# Fitting a minibinder to a DUF982 domain-containing protein

The site on this DUF982 domain-containing protein posed a mixed chemical problem. Its helices placed leucines and an alanine among arginines, lysine and glutamates, so a partner had to cover nonpolar surface while leaving charged groups access to water or hydrogen bonds. All structures and binding outcomes described here were computed, not measured.

Target sequence: MVKLDDGVFDPAVKVHSARAGQVQHIGSARKAAEWLLNEWPMKIDTAKARVARKACLEVLEGQRKAAAARKAFREAAEEAGILIDDDSRPPTGTVKRNR

Starting 80-residue minibinder: SLSEKLLSPLIFLRLAVSLMEGDGYSKDYFKKLKNTAEKLINKIYKEIKKENLSEEEKKEIYKEVKKQIKKIEKEEKENN

Co-folded model of the target and the binder:
Amino acid sequence: MVKLDDGVFDPAVKVHSARAGQVQHIGSARKAAEWLLNEWPMKIDTAKARVARKACLEVLEGQRKAAAARKAFREAAEEAGILIDDDSRPPTGTVKRNR
Amino acid sequence: SLSEKLLSPLIFLRLAVSLMEGDGYSKDYFKKLKNTAEKLINKIYKEIKKENLSEEEKKEIYKEVKKQIKKIEKEEKENN
């Protein structure tokens, strides 16, 4: 039997909702999946969006930790241009991916 | 919440459908997932009856479940 676990994100991922014009806090893999399915701004499916959907599916099955889906969703949201990552970092200045 | 629990099996099924078009799952696997989601939904309906929800609350949950099922059927047709 499939285990269905919402997969709590800690902290939540903040995204911009074009429909609501406001910040939304995505607090679980289930909510992330709803966003990927219902509210996704990109018409063209991407590898990151597919990875995020797979990660969310696996979390809902109880086969993966929520943190994996959180990371995948955050990366897909950044690619889609809806990620809000405004002041969650130290003021060291560098945020480029050089790792 | 209880309505979030009811929606999770439908979201799981929609995720599975959305992955079939890529390198995803066979139609046989999708059928198994759909049957599993239906069993979970029925189990949750039994729990709803135990929770003493008002008839209005029950109707809203049933309406949302039906809406999600229709979305799954539409997405399946549009993909093939």

Each variant carried one substitution and was compared with the parent, the best design up to that point.

## L7→K

Built from the starting design, the L7→K variant was predicted to be a far stronger binder. Neither residue at this position in binder helix 1 held a steady target contact, so direct contacts did not explain the gain. Elsewhere, binder Y25 gained packing against target R50, binder Y29 moved from target E61 to K54, binder T36 moved from target V2 to E61, and binder F12 lost contact with E61. This variant became the parent.

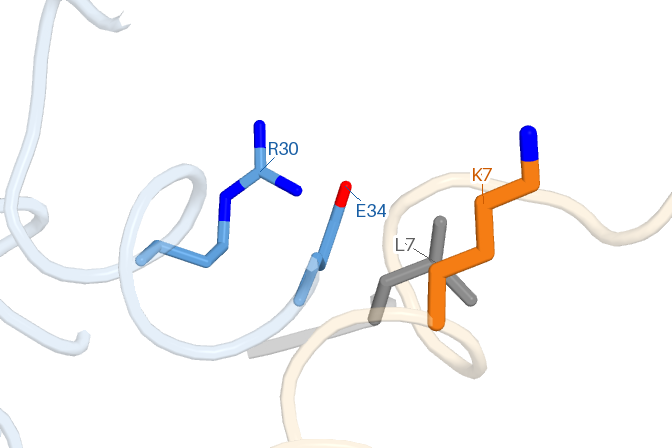
L7→K near target R30 and E34, with the old side chain in gray, the new one in orange and target residues in blue. Each close-up shows one of several predicted models, with close polar atoms joined by dashes; the discussion ignores those that don't recur across predictions.

## Y25→S

Against the parent, Y25→S won on predicted affinity. In the binder's loop, tyrosine had rested against target R50, whereas serine formed a hydrogen bond to it. A small hydroxyl-bearing side chain may have suited the arginine's polar end better than a bulky ring did. The substitution was carried forward.

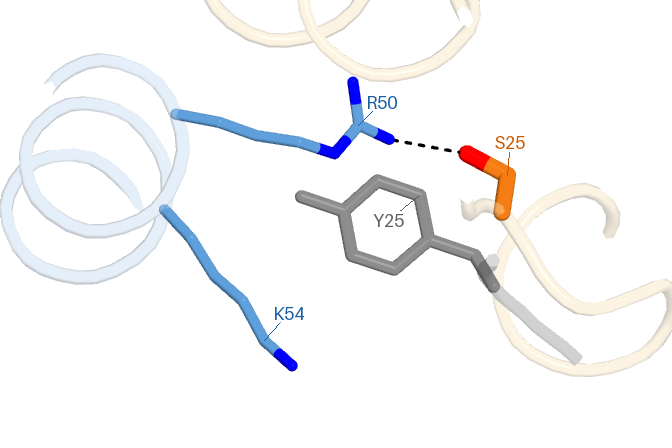
Y25→S beside target R50 and K54.

## L19→F

For L19→F, computed affinity was far lower than the parent's. In binder helix 1, L19 lay against target R50, R53, K54 and L57 and made a backbone hydrogen bond to R50. Phenylalanine kept those neighbors but lost that bond, and binder S18 lost its backbone bond to target R53. The larger ring probably shifted how the helix sat. Leucine stayed.

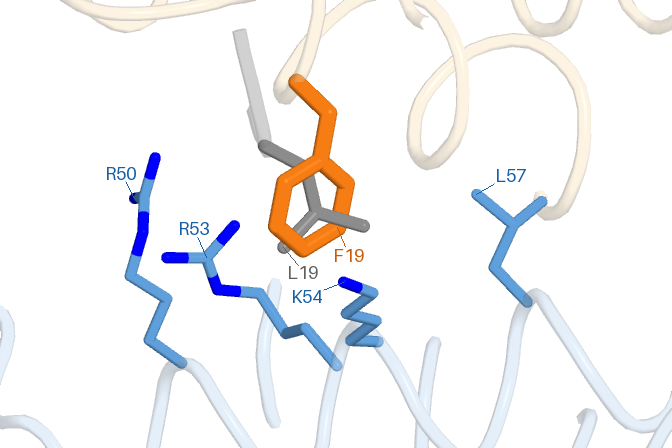
L19→F among target R50, R53, K54 and L57.

## L19→K

Modelled binding for L19→K seemed far weaker than for the parent. The variant could not be placed reliably on the target, so its contacts were unknown. Three of leucine's four target neighbors were basic, suggesting that another positive charge met repulsion. The parent was kept.

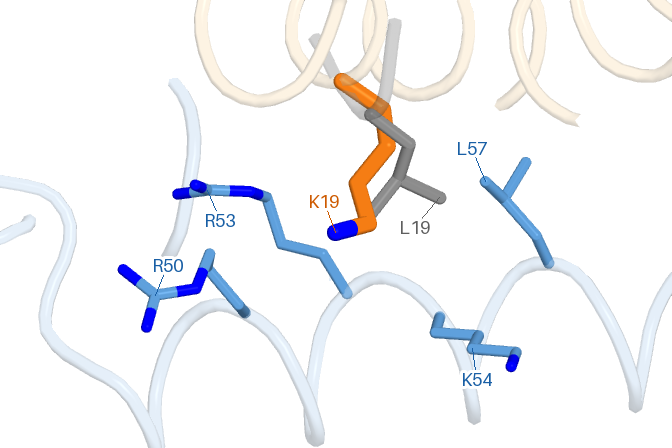
L19→K with target R50, R53, K54 and L57.

## L15→Y

Versus the parent, L15→Y was expected to be a much weaker binder. From binder helix 1, L15 nestled among target A33, L37, R53, C56 and L57, a largely nonpolar patch. Tyrosine gave no dependable binding arrangement, perhaps because its ring and hydroxyl did not fit there. Leucine was retained.

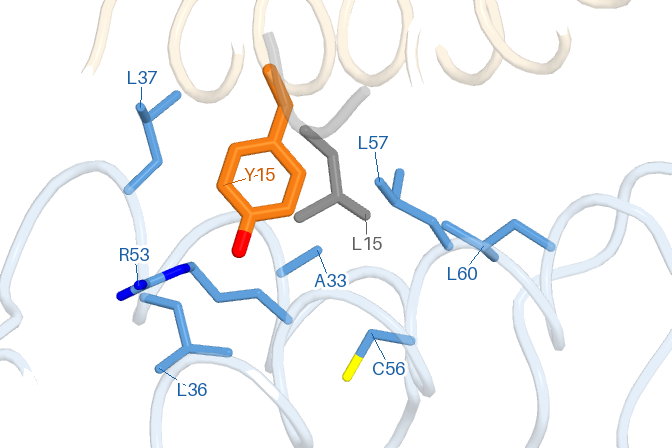
L15→Y amid target residues including A33, L37, C56 and L57.

## S18→Y

S18→Y seemed to diminish predicted affinity. S18, in binder helix 1, touched target R53 and made two hydrogen bonds to it, one involving the backbone. Tyrosine lay against target L37 and R53 but made neither bond, and binder L15 lost contact with target A33. The added packing apparently did not repay those losses, and serine stayed.

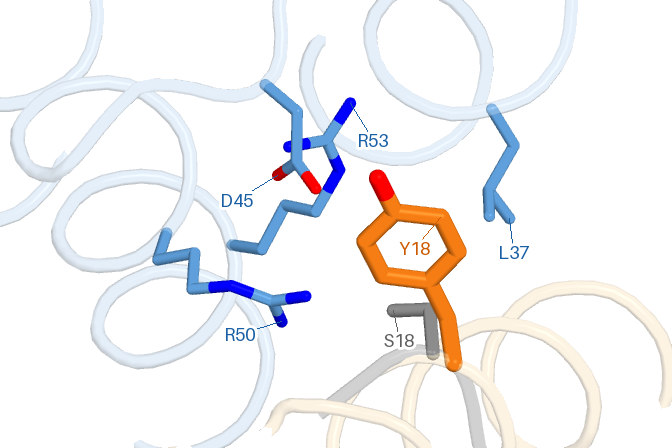
S18→Y near target L37, D45, R50 and R53.

## L15→E

The L15→E variant, made from the same parent, was predicted to be by far the weaker binder. Leucine's close fit around target L37 and L57 gave way to an uncertain placement. Stripping water from a carboxylate is costly, which probably outweighed any attraction to nearby target R53. The substitution was dropped.

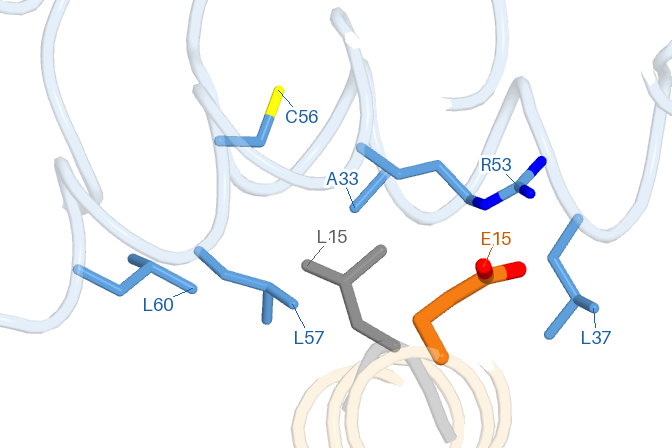
L15→E with target A33, L37, R53, C56, L57 and L60.

## S18→I

Against the parent, S18→I lost heavily on computed affinity. Like tyrosine, isoleucine contacted target L37 and R53 while giving up both hydrogen bonds to R53. New packing by binder I11, F12 and K39 did not rescue it, a reminder that touching more surface need not help. The parent stood.

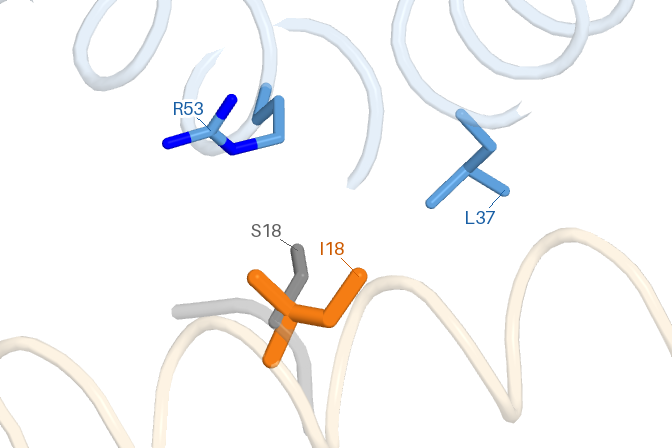
S18→I beside target L37 and R53.

## F12→K

With F12→K, predicted affinity was higher than the parent's. In binder helix 1, F12 had leaned on target L60. Lysine lay along target L57 and L60 and hydrogen-bonded to the L60 backbone. Its hydrocarbon stem can cover leucines while its amino group reaches a carbonyl, which may explain the gain, although binder L19 lost contact with target L57 and binder T36 lost its bond to target E61. This variant became the parent.

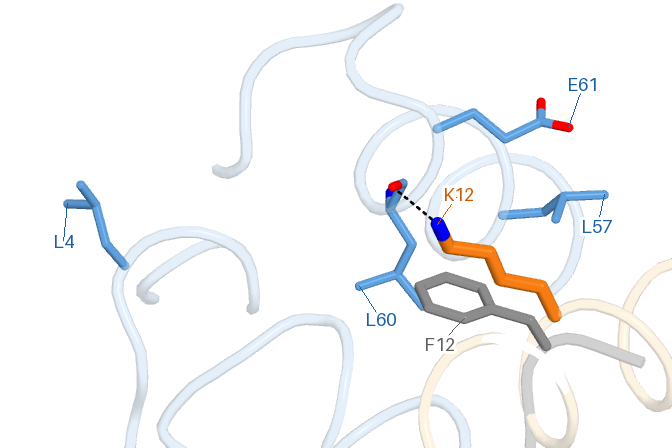
F12→K near target L4, L57, L60 and E61.

## D23→Y

Modelled binding for D23→Y seemed about level with the parent's. At this binder loop position, aspartate and tyrosine each only grazed target R50. So little contact probably made charge and size unimportant. Aspartate was kept.

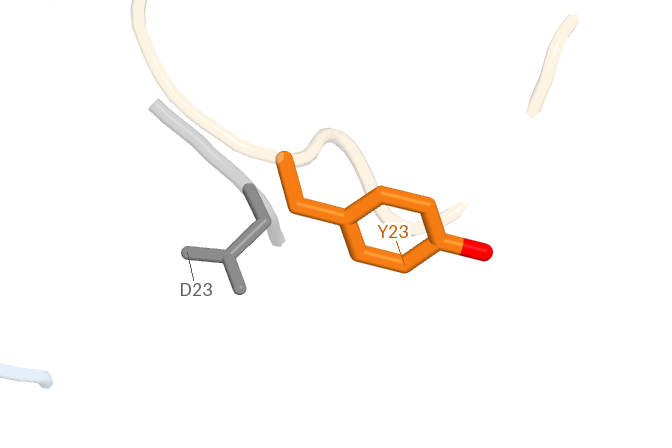
D23→Y, with no target residue close enough to be drawn.

## I11→D

Compared with the parent, I11→D was expected to bind far more weakly. I11, in binder helix 1, rested against target E34, whereas the aspartate variant had no reliable placement. The change likely removed nonpolar packing and brought two negative charges together. Isoleucine remained.

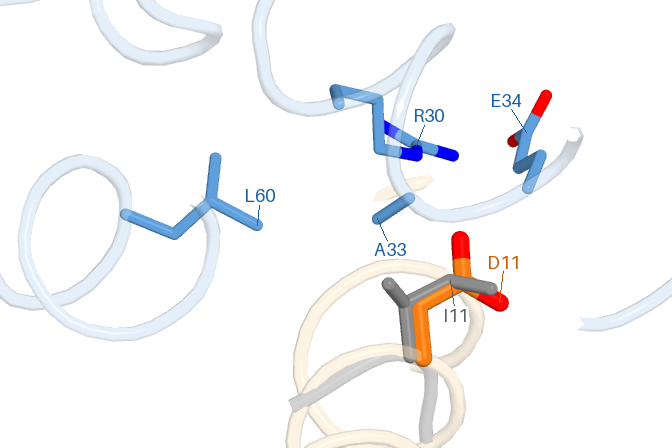
I11→D laid onto the parent's pose, with target R30, A33, E34 and L60.

## E4→K

E4→K seemed to leave predicted affinity essentially intact. Near the start of binder helix 1, E4 touched target K3 and formed a salt bridge with target R30. Lysine paired with target D6 instead, so one salt bridge plausibly made up for the other. The substitution was not carried forward.

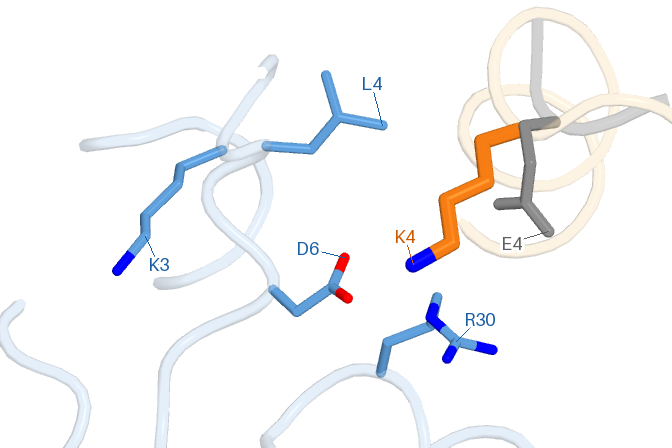
E4→K near target K3, L4, D6 and R30.

## L15→A

Built from the parent, the L15→A variant was a far weaker binder by prediction. Where leucine had reached target A33, L37, R53, C56 and L57, alanine merely brushed L37 and L57. Together with the tyrosine and glutamate results, this suggested a need for both nonpolar character and a particular size. Leucine stayed.

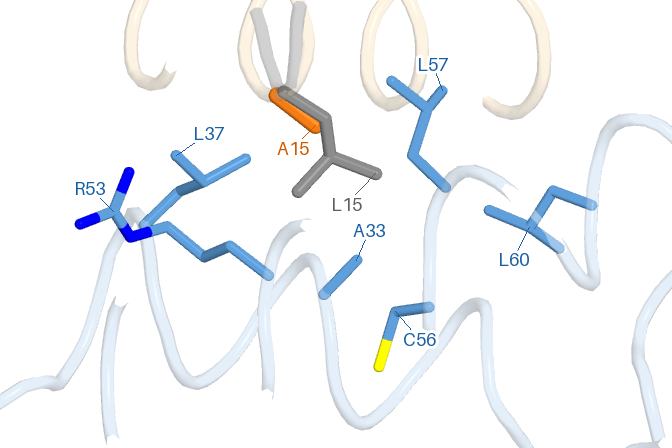
L15→A facing target A33, L37, R53, C56, L57 and L60.

## S18→W

S18→W lost to the parent by a wide margin in modelled affinity. Tryptophan spread over target L36, L37 and R53, and binder K12 gained a salt bridge with target E61, but serine's hydrogen bonds to target R53 disappeared. Every replacement here both added bulk and removed those bonds, so either could have been responsible. Serine was retained.

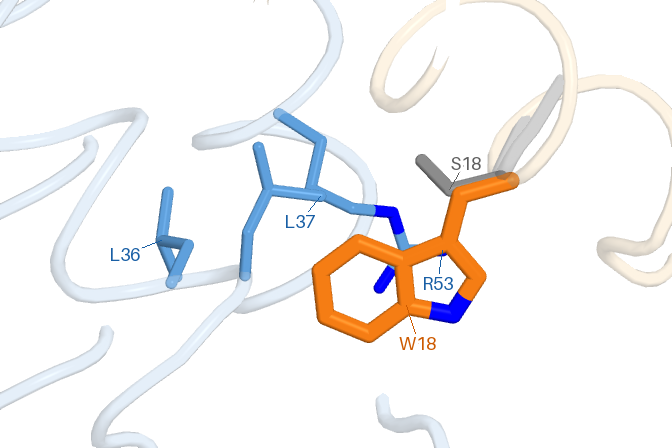
S18→W against target L36, L37 and R53.

## L15→E in the K12 parent

For L15→E, now in the parent carrying K12, computed affinity was again far lower. Leucine's contacts with the target's nonpolar patch were replaced by no well-defined arrangement. The apparent cost of burying a charge thus held in both backgrounds, and the parent was unchanged.

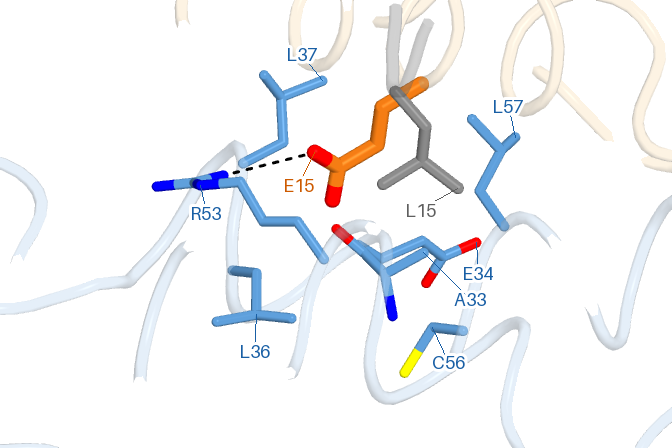
L15→E amid target residues including A33, L37, R53 and L57.

## Y29→W

Predicted binding for Y29→W seemed weaker than for the parent. From binder helix 2, either ring lay against target K54, and in the variant binder K12 also gained a salt bridge with target E61. These contacts did not account for the decline. Tyrosine was kept.

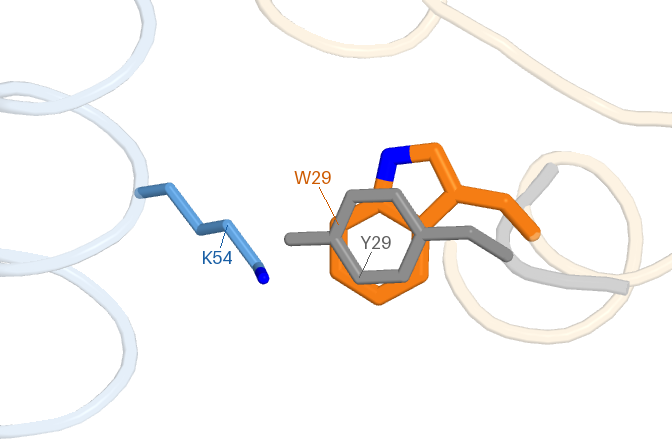
Y29→W beside target K54.

## K7→Q

Versus the parent, K7→Q was expected to be about as good a binder. In binder helix 1, lysine had scarcely reached target R30, while glutamine hydrogen-bonded to it. Such a bond may add little when water could serve either partner equally well. Lysine remained.

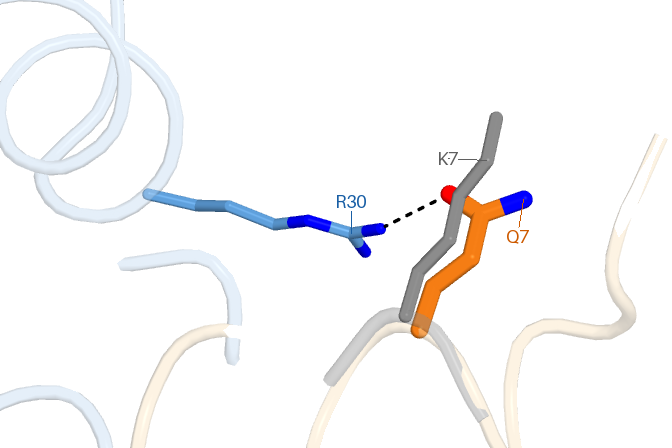
K7→Q next to target R30.

## The design with L7→K, F12→K and Y25→S

The best design overall combined these three substitutions and was predicted to bind far better than the starting design, with a confidently modelled interface.

Final sequence: SLSEKLKSPLIKLRLAVSLMEGDGSSKDYFKKLKNTAEKLINKIYKEIKKENLSEEEKKEIYKEVKKQIKKIEKEEKENN

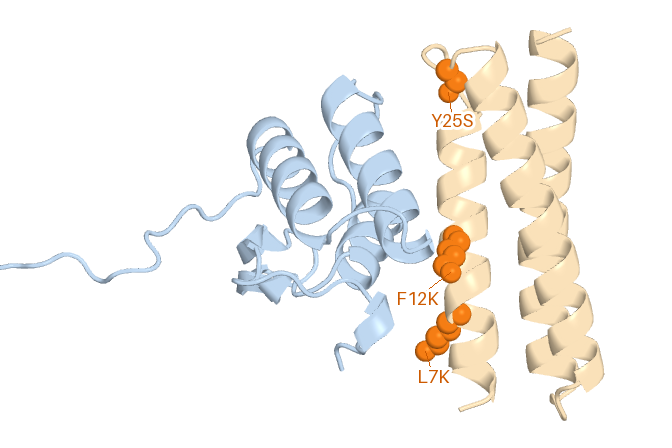
The whole final complex, with the target in pale blue, the binder in pale orange and side chains that differ from the start as orange spheres.

## What the predictions favored

Binder helix 1 carried most of the interface, and positions 11, 15, 18 and 19 tolerated none of the substitutions tried. The predictions favored medium-sized aliphatic side chains at three of them: binder I11 against target E34, binder L15 in the patch around target L37 and L57, and binder L19 along target R50, R53 and K54. At binder position 18 they favored a small serine, hydrogen-bonded to target R53.

Around this core, they favored binder K12 reaching the backbone of target L60, binder S25 bonding to target R50, and tyrosine over tryptophan at binder position 29. At binder position 7, lysine outranked leucine and glutamine later matched lysine, suggesting that polarity mattered more than charge. Binder positions 4 and 23 each accepted the one substitution tried.

The binder changes to avoid, by these predictions, were a negative charge at 11 or 15, a positive charge at 19, extra bulk at 15, 18 or 19, and a side chain at 15 too short to fill its patch on the target.